The target is a bacterial cold shock domain-containing protein.

Target sequence: MSAKARIRSWSNEQGFGYIEHPEHGDLLFDFEACDFNPEVGDEVVVEEIGKRYDGSLKAKRVSCPAKPRRGDKPPPPKIPF

Starting nanobody, numbered sequentially like the target: QVQLQESGGGLVQAGGSLRLSCAASGRGFILLAMGWFRKAPGKEREFVAAISYVTDRIYYADSVKGRFAFSRDNAKNTVYLQMNSLKPEDTAVYYCVAKVISDRDLSTGKTENYWGQGTQVTVSS

Backbone model:
Amino acid sequence: MSAKARIRSWSNEQGFGYIEHPEHGDLLFDFEACDFNPEVGDEVVVEEIGKRYDGSLKAKRVSCPAKPRRGDKPPPPKIPF
Amino acid sequence: QVQLQESGGGLVQAGGSLRLSCAASGRGFILLAMGWFRKAPGKEREFVAAISYVTDRIYYADSVKGRFAFSRDNAKNTVYLQMNSLKPEDTAVYYCVAKVISDRDLSTGKTENYWGQGTQVTVSS
Repeated sequence: MSAKARIRSWSNEQGFGYIEHPEHGDLLFDFEACDFNPEVGDEVVVEEIGKRYDGSLKAKRVSCPAKPRRGDKPPPPKIPF
Repeated sequence: QVQLQESGGGLVQAGGSLRLSCAASGRGFILLAMGWFRKAPGKEREFVAAISYVTDRIYYADSVKGRFAFSRDNAKNTVYLQMNSLKPEDTAVYYCVAKVISDRDLSTGKTENYWGQGTQVTVSS
């Protein structure tokens, strides 16, 4: 049985974080990947993995079984600076 | 750390075009965003255009939409700003900026912004 993935870092202000994944190591994810409100320490399932600009992996879809699904739309994206 | 090299500035007549380039180099970091700000004398530094490498979204200031086009070359870690229909009010020093996270900061989520030296764009009437 594989160790479960867990949110290692998350910033509400910046809208991204990293998941510590037993197979893939640290995976970037953003507010669009989540159907729940992410918090550091959440045990999660990485449902879909994609690639970033440099070919490295990111989590494209993430779920958290212990948390209710978020009913709200994600906030509109802000400039990244 | 991160080094940014801007190029492509210069003097151009109103209505003309210029293309700015910015290349990012260095090791031990992950690029999260790249973009352009500009500073004109007597004005605050203002946002011009950027891309988020987290979301792949491209952003423009309202004052440049439809005239400026942002693009990238991921193989070279380079972004470009094609500036068309230039106006005297576009005259400014244009700064490339990169937002990064170091490999050692993944658990904290701490990011840093790195700025280029700037390239002068002067639009004469």

All structures and effects described here are predictions from a structural model, plausible but unverified by experiment.

What does N113M do in the nanobody's CDR3? Computed binding goes down, so the starting design remains the reference, the best design so far. The original asparagine rests against F81, the target's last residue. With methionine, the model cannot place the binder reliably, so there are no new contacts to explain the loss.

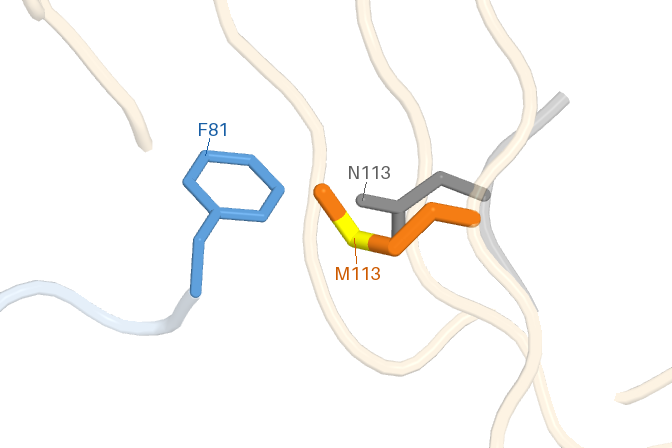
N113M beside target F81, with the old side chain in gray, the new one in orange and target residues in blue. Throughout, dashed lines are the polar contacts of just the one model drawn; the text counts only contacts that most of the models share.

How does Y53H fare in CDR2? Computed binding goes up, and this candidate becomes the reference. The binder's tyrosine lay against the target's own Y53. Histidine keeps that contact and adds a backbone hydrogen bond to target R52. Framework residues R72 and N74 also make new contacts with target Y53, though a few others fade, including binder L31's hydrogen bond to it. The smaller ring may let this target loop settle closer.

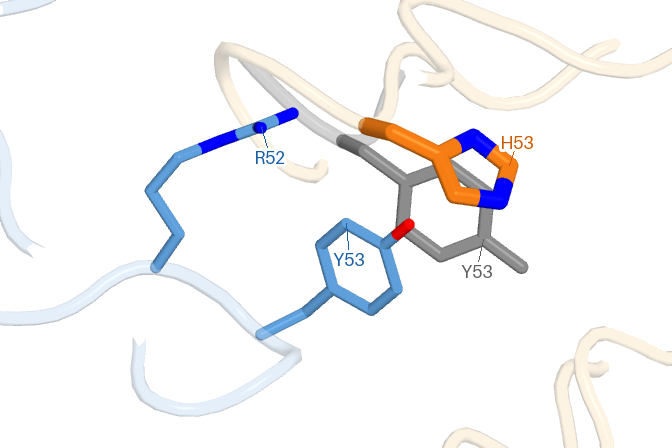
Y53H with target R52 and Y53.

What happens with I101L in CDR3? Computed binding drops. Both isomers touch target Y18, but with leucine, binder H53 loses its hydrogen bond to R52, and binder V54 and R72 lose contact with target D30 and Y53, respectively. Moving the side chain's branch point may be enough to shift the binder slightly.

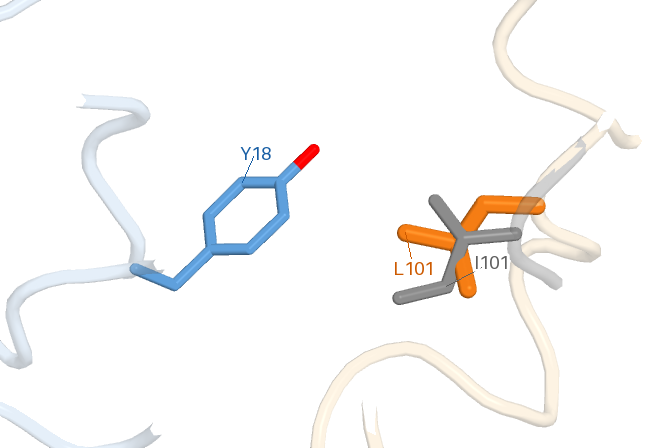
I101L next to target Y18.

And S107G, further along CDR3? Computed binding rises, and the reference now carries Y53H/S107G. Serine leaned on target R8, whereas glycine only grazes R8 and S9. No contact is gained to account for the improvement, but glycine tolerates backbone angles that other residues resist, which may suit this part of the loop.

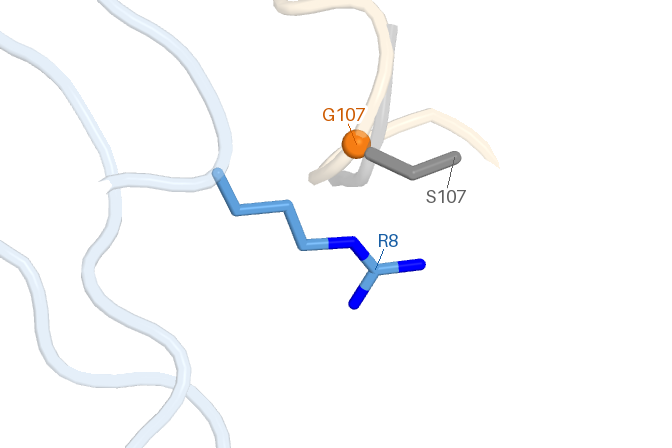
S107G next to target R8.

What about an aromatic ring at position 113, with N113F? Computed binding falls sharply. Phenylalanine touches target F81 just as asparagine did, and binder K99 even gains contact with target P80, including a hydrogen bond, while binder V54 leaves D30. These contacts do not explain so large a loss. Together with the methionine result, it suggests that this site prefers a compact polar residue to a larger hydrophobic one.

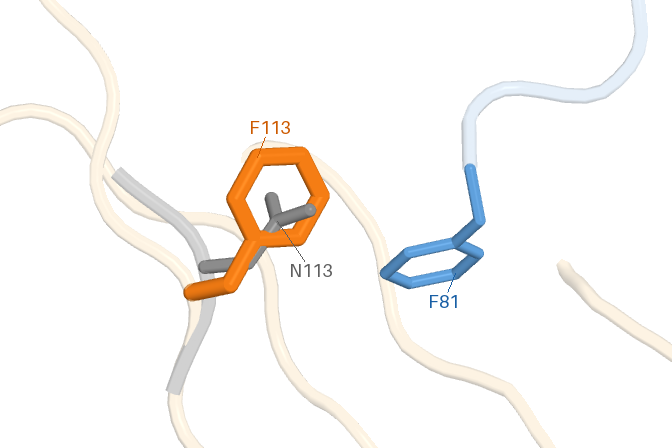
N113F beside target F81.

How does the binder respond to G35S at the end of CDR1? Its computed binding goes down. Glycine sits at the fringe of target F81, and serine makes no consistent contact with the target. Binder F47 now reaches F81, but A33 and A50 lose target P80. Even a small side chain here seems to displace the target's tail.

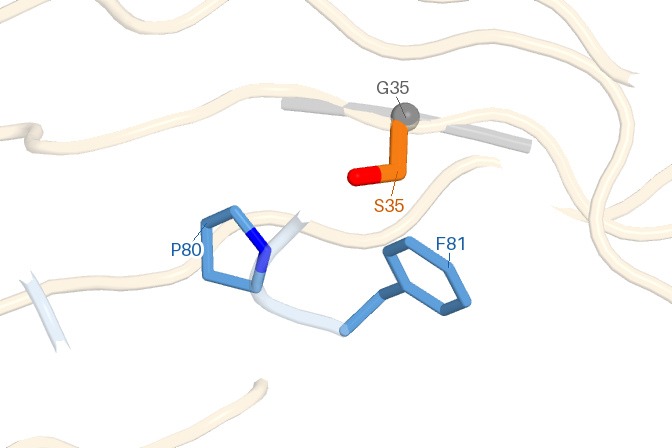
G35S with target P80 and F81.

What comes of G107E, which puts an acid near target R8? Computed binding declines. Unlike glycine, the glutamate lies against R8 and forms a salt bridge with it, but neighboring binder L106 loses its backbone hydrogen bond to target S9. An exposed charge pair is often worth little in water, and this one apparently cannot pay for the disturbed backbone.

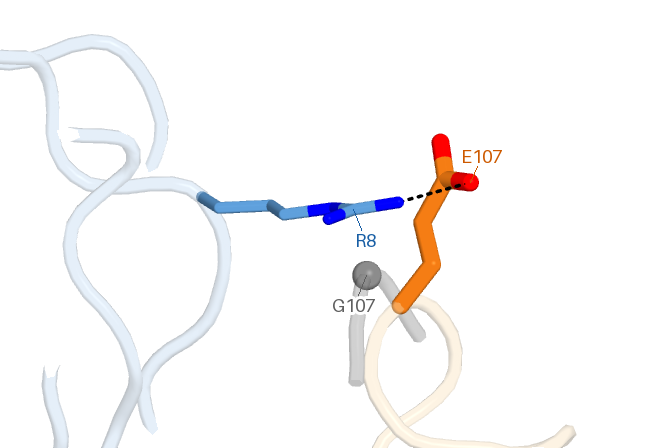
G107E next to target R8.

What is the effect of A33V in CDR1? Computed binding is lower. Valine touches target P80 and F81, as alanine does, but binder N113 no longer reaches F81. The extra methyl groups probably nudge the target's ring within a pocket that is already full.

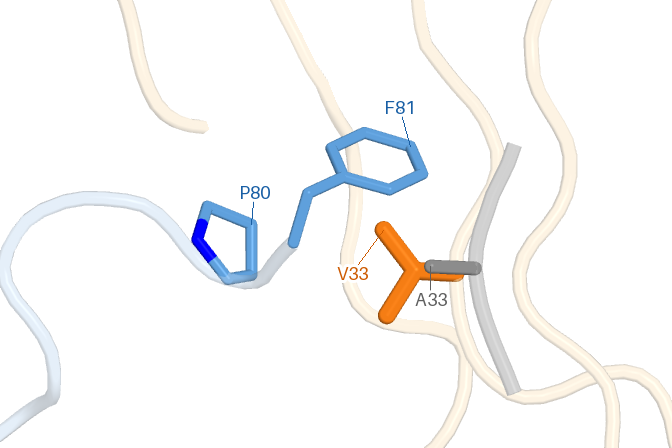
A33V with target P80 and F81.

Where does G107P take the design? Computed binding goes down. Proline makes fuller contact with target R8 than glycine, yet the backbone hydrogen bond between binder L106 and target S9 disappears again. Proline restricts the backbone, and it likely holds the loop in a less suitable shape.

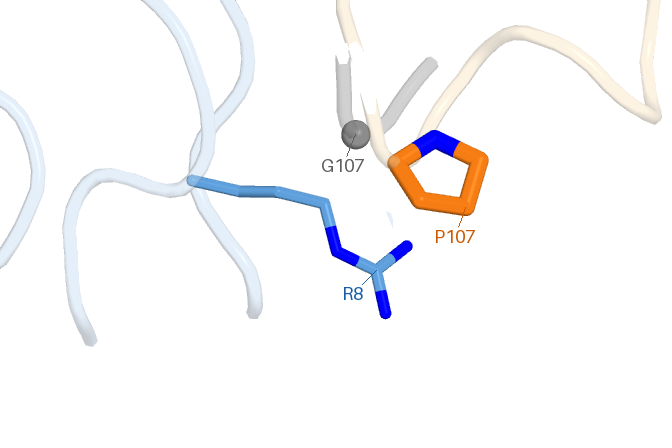
G107P next to target R8.

And G107W at the same spot? Here computed binding plunges. Tryptophan rests on target R8, an ordinarily favorable pairing of ring and cation, but binder L106 loses both its hydrogen bond to S9 and its contact with target D26. All three replacements for glycine gain contact with R8 at the expense of L106, which suggests that the loop's path matters more than touching the arginine.

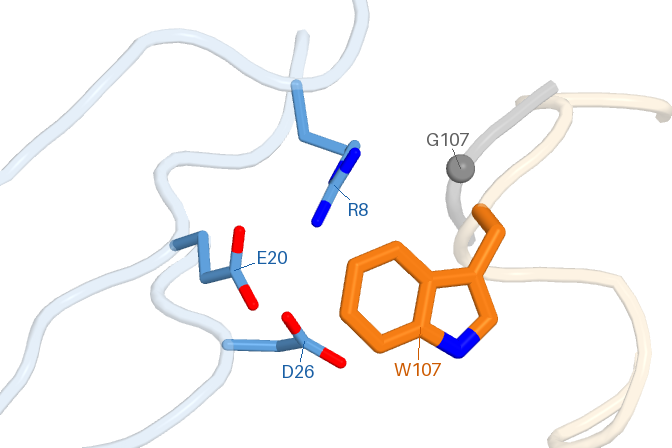
G107W with target R8, E20 and D26.

How does Y59H play out at the far end of CDR2? Computed binding decreases. Tyrosine stretches along K78, I79 and P80 in the target's tail, while histidine reaches only the last two. Binder S52 picks up P80, but T55 and R57 lose target F31. The larger ring seems better suited to covering this extended, proline-rich segment.

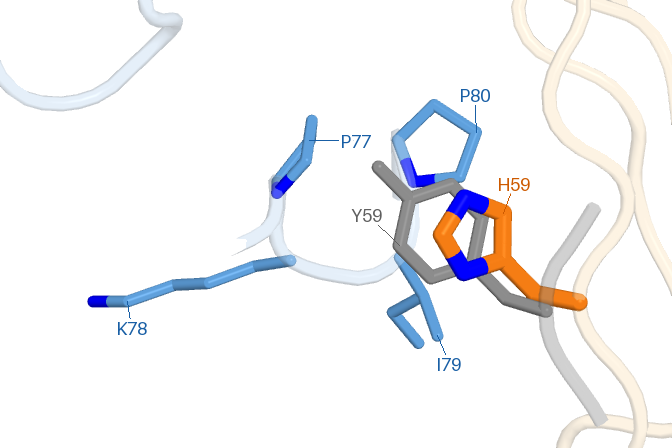
Y59H along target P77, K78, I79 and P80.

What does V97F do at the base of CDR3? It sends computed binding steeply down. Valine and phenylalanine both touch target F81, but with the larger residue, binder F37 loses F81, and A33 and A50 lose P80. The new ring probably competes for the space that the target's own ring needs.

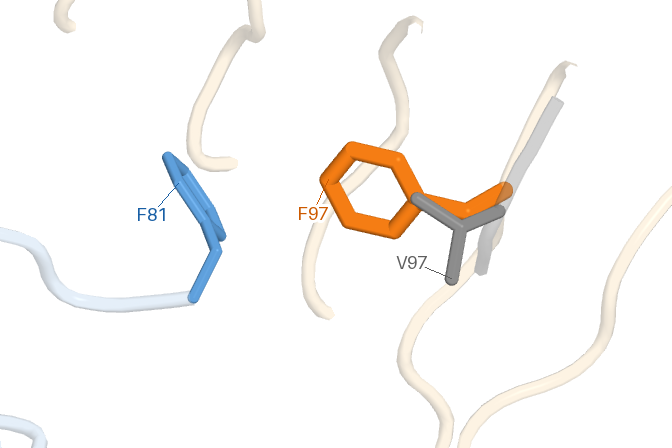
V97F beside target F81.

What follows from T108E in CDR3? Computed binding goes down. Threonine brushes target S9, and glutamate brushes R8 instead, without forming a salt bridge. Binder L106 once more loses its backbone hydrogen bond to S9, so the loop appears to give up a useful anchor for little in return.

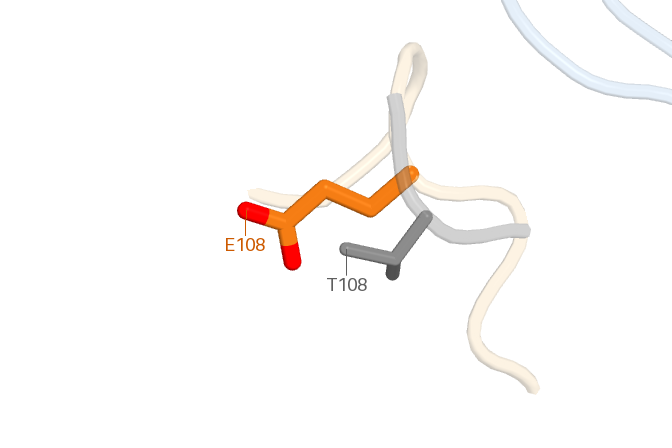
T108E, with no target residue near enough to draw.

How about G35E, back in CDR1? Computed binding drops heavily. The glycine lies at the edge of target F81, and with glutamate the model finds no dependable arrangement of the complex. A charge is likely costly in such a hydrophobic setting, and since serine also lowers computed binding, lack of room may contribute too.

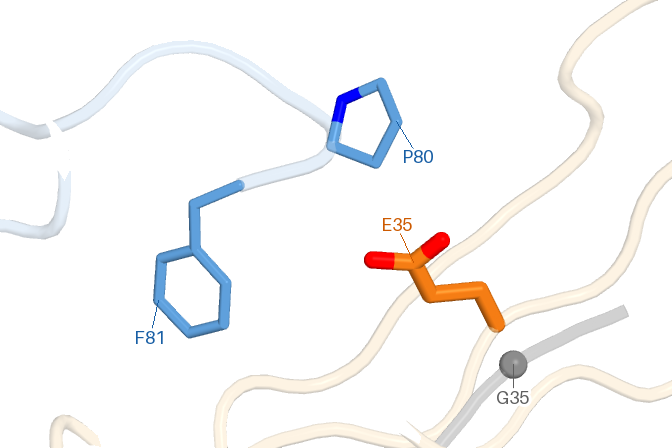
G35E with target P80 and F81.

What happens when G109L adds a side chain to CDR3? Computed binding goes up by a wide margin, and the reference becomes Y53H/S107G/G109L. Glycine only skimmed target S9, whereas leucine nestles among S9, W10, S11, F16, G17 and Y18. It appears to fill a vacant, aromatic-rich patch on the target's strands, shielding nonpolar surface from water. Elsewhere, binder Y59 gains a hydrogen bond to the backbone of target P77, and binder R57 trades F31 for P76.

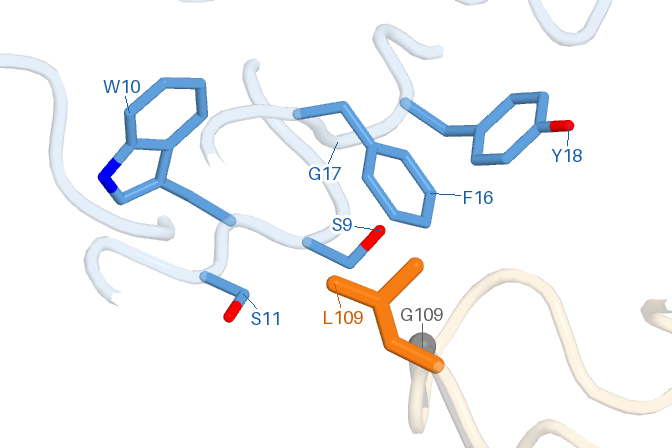
G109L among target S9, W10, S11, F16, G17 and Y18.

How does L106D fare nearby? Computed binding takes a large fall. Leucine lies against target Y18 and D26 while its backbone hydrogen bonds to S9. Aspartate loses all of this and merely grazes R8. Binder I101 now touches F16 and Y18, but binder H53 and Y59 lose their hydrogen bonds to the target. Repulsion from D26 and the loss of hydrophobic cover for Y18 are both plausible causes.

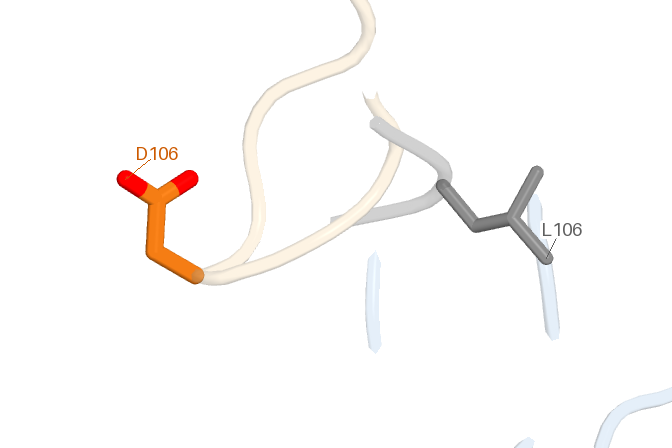
L106D, with the previous binder overlaid on the new pose and no target residue near enough to draw.

What does L109F make of the aromatic patch? Computed binding goes down substantially. Phenylalanine keeps leucine's contacts with target S9, W10, S11, F16 and G17 but misses Y18. Along the target's tail, binder R57 slips from P76 to P77, and Y59 moves its hydrogen bond from P77 to K78. A flat, rigid ring seems to fit the patch less well than a branched aliphatic chain.

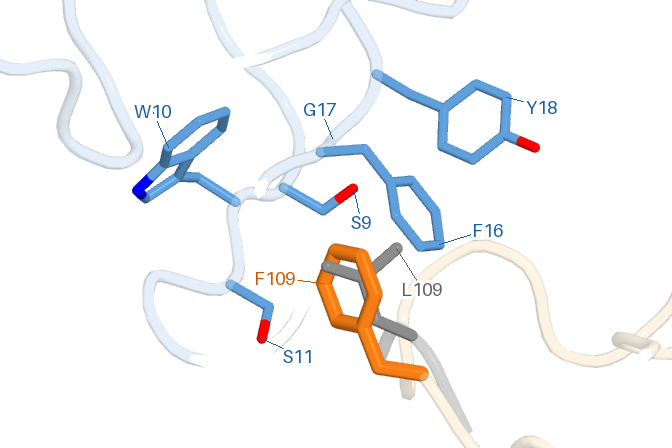
L109F among target S9, W10, S11, F16, G17 and Y18.

And V54I in CDR2? Computed binding stays about level, and the reference keeps valine. Isoleucine preserves the contacts with target F16 and L28 and the backbone hydrogen bond to K58, and it also reaches D30. Binder L109 gains a backbone hydrogen bond to target Q14, while Y59 loses its bond to P77. The site seems to accept an extra carbon without profiting from it.

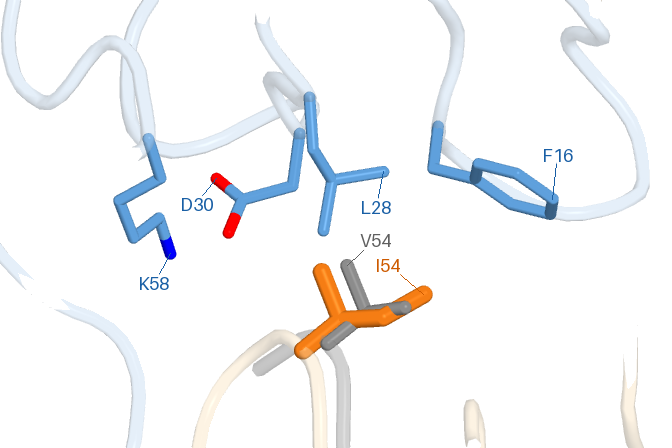
V54I with target F16, L28, D30 and K58.

What does L106H bring to CDR3? Computed binding goes down. Histidine keeps leucine's backbone hydrogen bond to target S9 and its contacts with Y18 and D26, and it adds a hydrogen bond to D26. However, binder V54 loses target L28, and Y59 loses its hydrogen bond to P77. As with aspartate, a more polar side chain seems a poorer partner for Y18 than leucine.

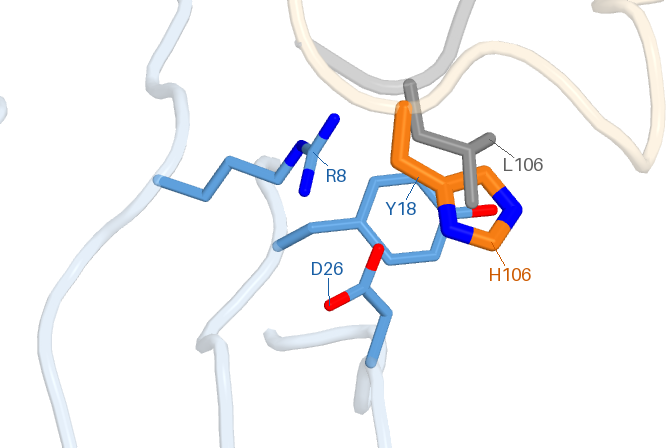
L106H with target R8, Y18 and D26.

The best design overall carries Y53H/S107G/G109L. Its computed binding is far above that of the starting nanobody, and its interface is modeled with confidence.

Final sequence: QVQLQESGGGLVQAGGSLRLSCAASGRGFILLAMGWFRKAPGKEREFVAAISHVTDRIYYADSVKGRFAFSRDNAKNTVYLQMNSLKPEDTAVYYCVAKVISDRDLGTLKTENYWGQGTQVTVSS

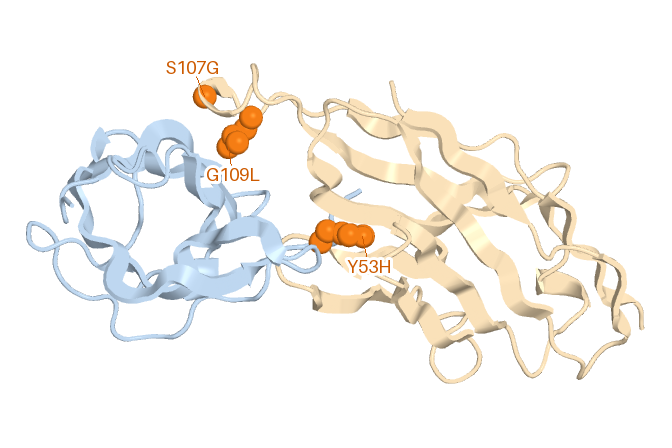
The final complex, with the target in pale blue, the binder in pale orange and the changed side chains as orange spheres.

On the target's strands, the predictions favor aliphatic side chains of moderate size. Binder L109 fills the patch around W10, F16 and Y18, L106 lies against Y18 and D26, and isoleucine is preferred to leucine at 101. Either valine or isoleucine at 54 serves against target F16 and L28. Glycine is favored at 107, probably because it eases the loop's shape while preserving L106's backbone hydrogen bond to S9. At the target's R52 and Y53, the model prefers histidine to tyrosine at binder position 53.

The target's tail is predicted to need a snug pocket for P80 and F81. That means small residues at binder positions 33 and 35, valine at 97 and asparagine at 113, alongside F37, A50 and K99, with tyrosine at 59 running along the tail. The predictions argue against added bulk or a new charge in this pocket, polar replacements at 106, a phenylalanine ring at 109, and reaching for target R8 at the cost of the hydrogen bond to S9.